Tuning a minibinder against a Streptococcus mutans isochorismatase family protein

The target is an isochorismatase family protein from Streptococcus mutans, possibly just one domain of it. Its site consists mainly of a beta strand and a neighbouring, largely hydrophobic helix. The 63-residue binder pairs its fourth strand with that strand and lays its own helix against the target's.

Target sequence: MSKALIVIDIQEGLINLEPYARGQFIENTQKVIQHFRQHQDEVIFFRHSEGEGLLATETANWQIYHELQPYPEEKIVNKFYNSIFKETGLKEYLDSKGIDKLTLLECRQNFVLMFLQKWLLNMAISLS

Starting binder: MMVFSDGTRADVELEEQPDGSRTIEIRLYRPGRRRLVVELFADDVDDKLLARVEELLRRVFNS

Folding the sequences together gives this model.
């Protein structure tokens, strides 16, 4: 079974707004990332990106949270919509790698449900 | 196990890890297709999130 970890929107500007998420959540996230690395499974980082505002591209707030330390070979995807699939090539990438198990990692419950819904619509229901 | 009108079946489980963290694992079984698995990791995974996952699955597959 090929699997991937999708690390969603854990960025400098967002972590600084949500201080309750820093301690244990970041530590647990680091452990999950290392688990996938040790098994040579895929780790993909998504970065929510804006033209202006808190997460404007190329700003310090927009960067992946520094304690996650992405490896140079790990894929970082900039997304401009809430969906991790819209205009990102993610579905095609997962299909090309034969990946049929995902771990969706996001700080907030309400966003994790939205990403689950997008995964269901793109991976589980699609007839194409 | 949930069973839907299109023949899809789903196992949804809330799991507690030895370190106290919790995840929700969803295993989907579709006729003639390989099993798909998604695992949800978030700051606060609880029975309310589990119920919302089950409701979402019903909306998606029973529509």
């Amino acid at each position: 079974m090929s699997k991937a970890l999708i690390v969603i929107d854990i960025q400098e500007g967002l972590i600084n707004l949500e201080p309750y998420a820093r301690g244990q959540f970041i530590e647990n996230t680091q452990k999950v990332i290392q688990h996938f690395r040790q098994h040579q499974d895929e780790v993909i980082f998504f970065r929510h990106s804006e033209g202006e505002g808190l997460l404007a591209t190329e700003t310090a707030n927009w960067q992946i949270y520094h304690e996650l330390q992405p490896y140079p070979e790990e894929k970082i995807v900039n997304k401009f919509y809430n969906s991790i699939f819209k205009e990102t090539g993610l579905k095609e990438y997962l299909d090309s790698k034969g990946i049929d198990k995902l771990t969706l990692l996001e700080c907030r419950q309400n966003f994790v449900l939205m990403f689950l819904q997008k995964w269901l619509l793109n991976m589980a229901i699609s007839l194409s | 196990m949930m069973v839907f009108s299109d023949g899809t079946r789903a196992d949804v489980e809330l799991e507690e890890q030895p370190d106290g963290s919790r995840t929700i694992e969803i295993r989907l079984y579709r006729p003639g297709r390989r099993r798909l698995v998604v695992e949800l990791f978030a700051d606060d995974v609880d029975d309310k999130l589990l119920a919302r996952v089950e409701e979402l699955l019903r909306r998606v597959f029973n529509s």

The structures and binding outcomes here are all predictions, with no experimental measurements behind them. Each round makes one or more swaps in the best binder so far, which I call the template.

Round 1 is D46K, at a binder loop aspartate that only grazes target Gln109. Predicted affinity falls relative to the template. The variant cannot be placed reliably on the target, so there are no contacts to explain the drop.

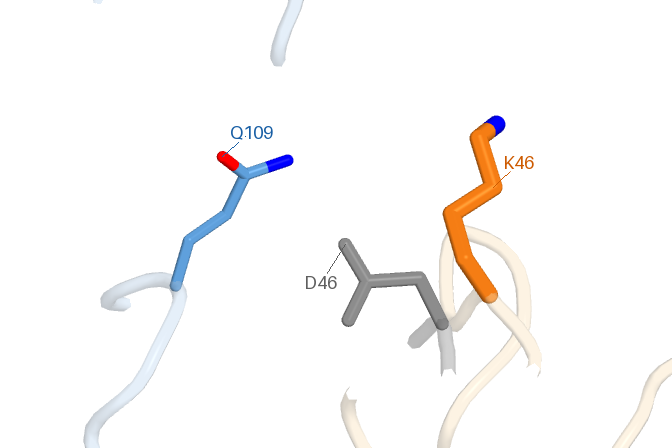
D46K beside target Gln109, with the old side chain gray, the new one orange and target residues blue. In every panel, a dashed line is a polar contact in that particular model; a bond that most other predictions lack is treated as absent in the text.

Round 2 is F41R, on the pairing strand. Binder Phe41 rests against target Phe25, Asn28, Val32 and Leu105, with backbone hydrogen bonds to Leu104 and Glu106. The variant wins on predicted affinity by a wide margin and becomes the template. Arg41 keeps the backbone bonds and lies against target Val32, Thr103 and Leu105, while binder Ala42 gains contact with target Glu106 and Arg108. Perhaps the slender, flexible side chain lets the adjoining loop settle closer.

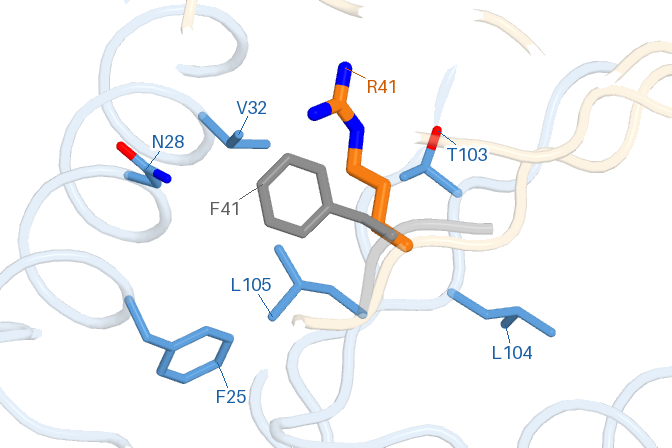
F41R among target Phe25, Asn28, Val32, Thr103 and Leu105.

Round 3 is E25D/D46P. Binder Glu25, on the third strand, brushes target Lys101, and binder Asp46 now hydrogen-bonds to target Gln109. Computed binding comes out weaker than for the template. Asp25 finds no consistent partner, and Pro46 touches Gln109 without the hydrogen bond. Losing that bond may matter, but neither swap is tested alone.

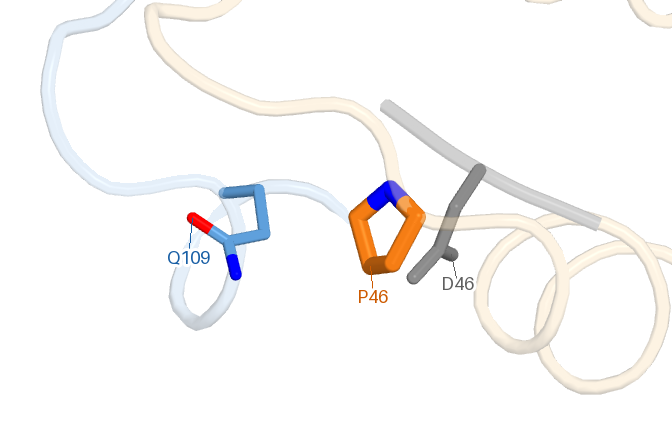
D46P beside target Gln109.

Round 4 is I26L/L49F. Ile26, on the binder's third strand, contacts target Leu116, and Leu49, in the binder's helix, contacts target Gln109 and Val112. Predicted affinity falls sharply. No dependable binding arrangement emerges. The ring might crowd the helices, though the altered branching at position 26 could equally be responsible.

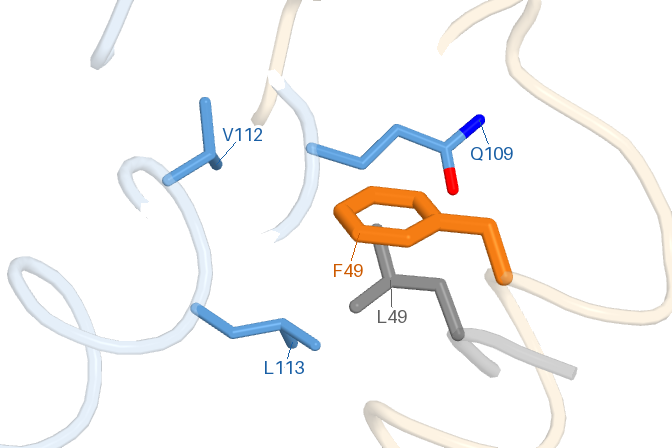
L49F near target Gln109, Val112 and Leu113.

Round 5 is L56I, at a binder helix leucine lying against target Leu113, Leu116 and Gln117. Against the template, the variant loses on predicted affinity. Ile56 keeps Leu113 and Gln117 but gives up Leu116, possibly because branching nearer the backbone changes its reach.

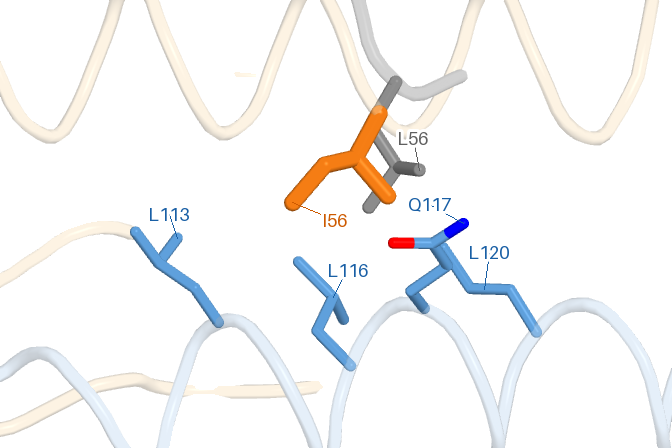
L56I facing target Leu113, Leu116, Gln117 and Leu120.

Round 6 is R41Y, replacing the binder arginine that lies along target Val32, Thr103 and Leu105. Modelled binding comes out far weaker. Tyr41 retains the backbone pairing but trades target Thr103 for Asn28. Binder Ala42 loses target Glu106, and binder Arg34 loses its salt bridge to target Asp100. Together with round 2, this suggests that an aromatic ring suits the spot poorly.

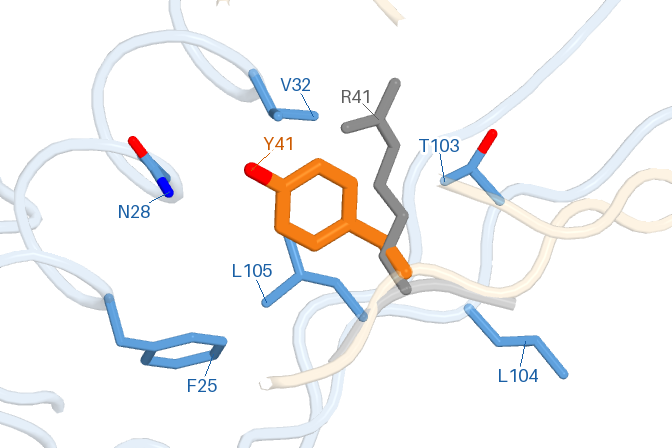
R41Y among target Phe25, Asn28, Val32, Thr103 and Leu105.

Round 7 is V37T. Binder Val37, on the pairing strand, touches target Lys101 and makes backbone hydrogen bonds to Asp100 and Leu102. Predicted affinity stays about level, and the template keeps valine. Threonine makes the same contacts, probably because it shares valine's compact, beta-branched shape, which suits strands.

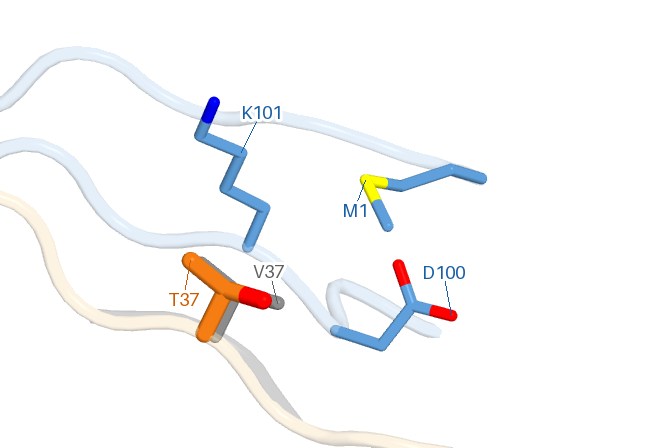
V37T near target Met1, Asp100 and Lys101.

Round 8 is L49M, at the binder helix leucine touching target Gln109 and Val112. The variant wins on predicted affinity and becomes the template. Met49 keeps both partners and adds target Leu113, while binder Leu28 regains target Trp119. A longer, unbranched chain plausibly fits better between the helices. Reaching Leu113 is unlikely to be the whole story, since Leu49 also does so in rounds 3, 5 and 7.

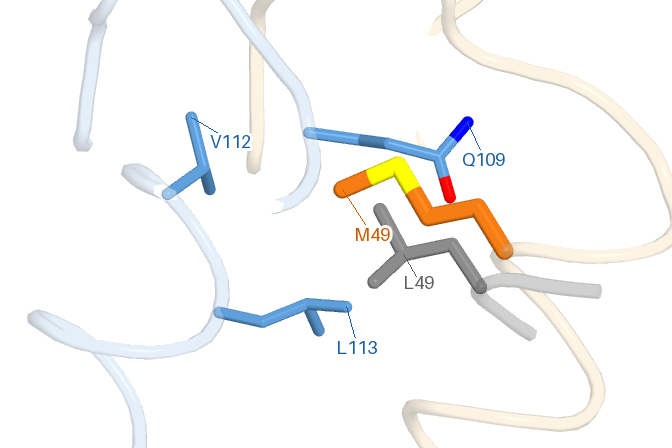
L49M facing target Gln109, Val112 and Leu113.

Round 9 is V37L, returning to the binder valine beside target Lys101. Computed binding comes out far weaker than for the template. Leu37 keeps the backbone bonds and also reaches target Met1, but binder Leu28, Val38 and Leu56 lose target Trp119, Leu104 and Leu120, respectively. The larger side chain may gain its contact by nudging the rest of the interface out of place.

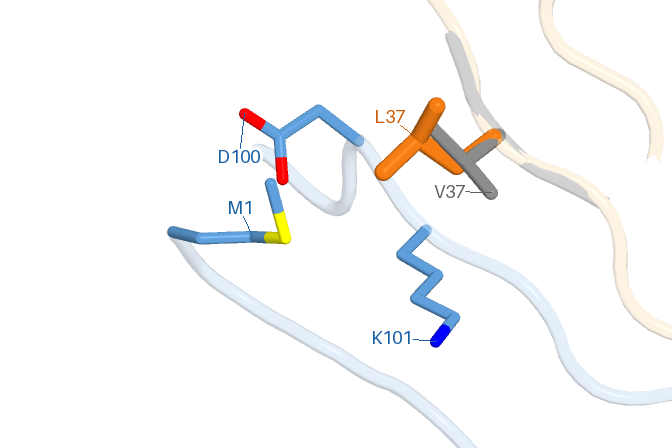
V37L near target Met1, Asp100 and Lys101.

Round 10 is R30A, at a binder loop arginine that leans on target Met123. Predicted affinity falls. Ala30 only skims target Leu127, so it is probably too short to cover this end of the target helix.

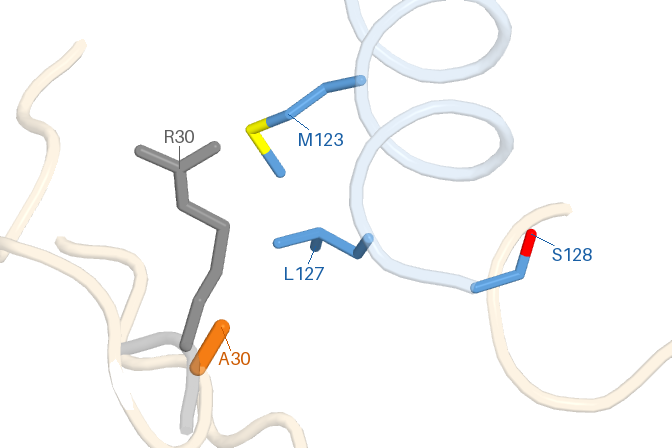
R30A near target Met123, Leu127 and Ser128.

Round 11 is D19T/E39S. Binder Asp19, in a loop, hardly reaches target Asn28. Binder Glu39 pairs through its backbone with target Leu102 and Leu104 and hydrogen-bonds to Thr103. The variant loses heavily on predicted affinity. Thr19 remains peripheral, while Ser39 keeps the pairing but lacks the Thr103 hydrogen bond. That loss is the likelier cause, though the two swaps cannot be separated here.

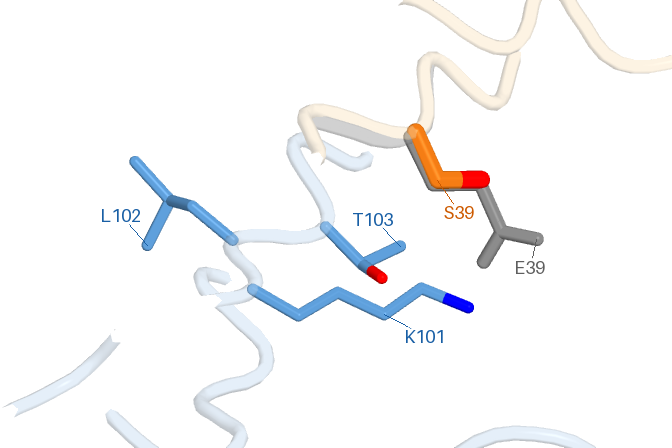
E39S alongside target Lys101, Leu102 and Thr103.

Round 12 is L57N, at a binder helix leucine that meets target Leu120. Modelled binding comes out far weaker. The variant has no trustworthy placement, but a polar amide would presumably be costly to bury against this greasy surface.

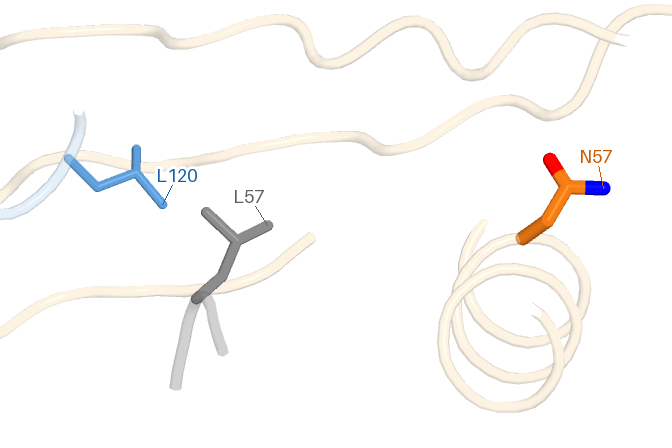
L57N near target Leu120, with the variant laid onto the earlier design's pose.

Round 13 is A42I. Binder Ala42 sits in the loop just after the pairing strand, against target Arg108. Predicted affinity falls steeply. The complex is too uncertain to read contacts from, though a bulky, branched residue may simply lack room.

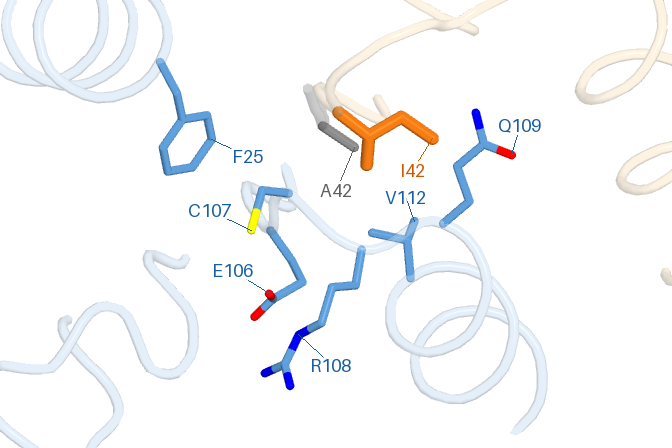
A42I near target Phe25, Glu106, Cys107, Arg108, Gln109 and Val112.

Round 14 is A42Y, at the same binder alanine against target Arg108. The variant loses by a wide margin on predicted affinity. Tyr42 contacts target Gln109 and Val112 instead. Binder Asp43 gains a salt bridge to target Arg22, but binder Asp44 loses its contact with target Arg108 and its hydrogen bonds to Gln109. Both swaps at this position suggest that bulk unseats the loop.

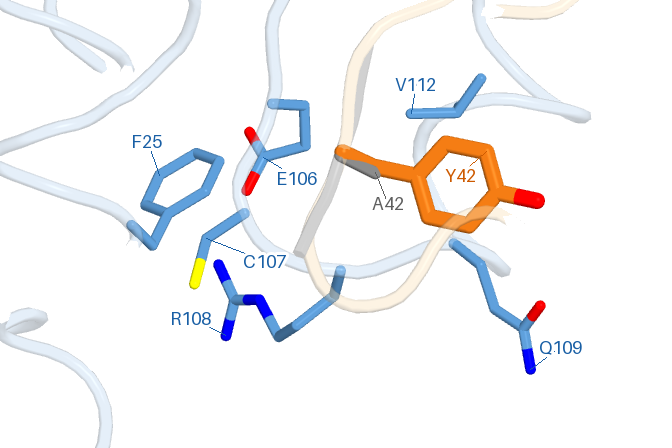
A42Y near target Phe25, Glu106, Cys107, Arg108, Gln109 and Val112.

Round 15 is M49T, at the binder methionine spanning target Gln109, Val112 and Leu113. Computed binding comes out weaker. Thr49 hydrogen-bonds to Gln109 but misses Val112, and binder Asp46 loses its own bond to Gln109. The new polar contact apparently does not repay those losses.

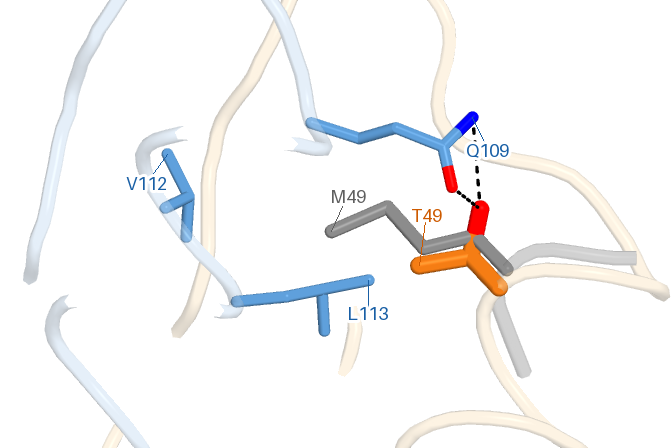
M49T facing target Gln109, Val112 and Leu113.

Round 16 is L36M/L56I. Binder Leu36, on the pairing strand, touches target Asp100, Trp119 and Met123, while binder Leu56 now touches target Leu116, Gln117 and Leu120. Predicted affinity rises, and both swaps enter the template. Met36 keeps Asp100 and Trp119, and Ile56 meets target Leu113 and Gln117. Nearby, binder Arg33 reaches target Leu127 and binder Arg34 hydrogen-bonds to the backbone of target Gly98. Methionine's flexibility may help that loop settle. However, L56I alone loses on a different template and L36M is never tested alone, so the credit belongs to the pair.

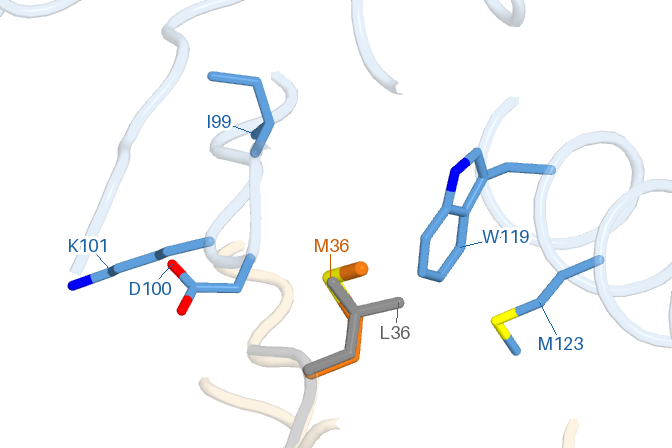
L36M among target Ile99, Asp100, Lys101, Trp119 and Met123.

The best design overall is therefore L36M/F41R/L49M/L56I. It is predicted to bind far better than the starting binder, with a confidently modelled interface.

Final binder: MMVFSDGTRADVELEEQPDGSRTIEIRLYRPGRRRMVVELRADDVDDKMLARVEEILRRVFNS

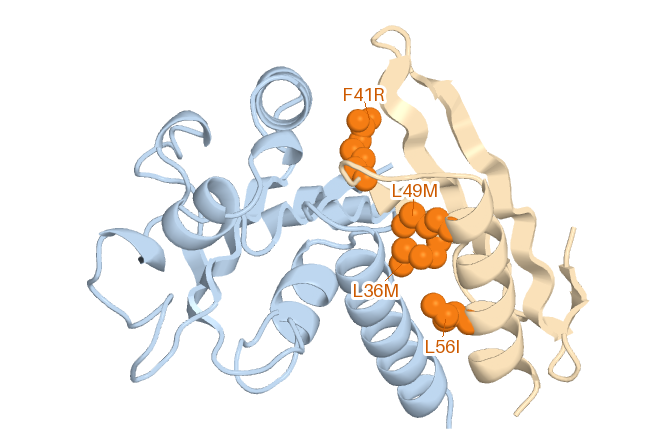
The whole final complex, with the target pale blue, the binder pale orange and side chains that differ from the start as orange spheres.

The predictions favor a binder whose positions 37, 39 and 41 pair through the backbone with the target strand, but side chains decide much even when that pairing holds. Binder position 37 prefers compact valine or threonine to leucine, 41 prefers arginine to an aromatic ring, and 42 does best as a small alanine. Glutamate at 39 looks worth keeping for its bond to target Thr103, though that evidence comes from a double swap.

Along the target helix, the predictions favor flexible, hydrophobic methionine at binder position 49, leucine at 57 and the long arginine at 30, with Met36 and Ile56 supported only together. In the binder loop beside target Gln109, Asp46 is best left alone. The things to avoid are extra bulk at binder positions 37 and 42, a charge reversal at 46, and short polar side chains at 49 and 57, where the two helices meet.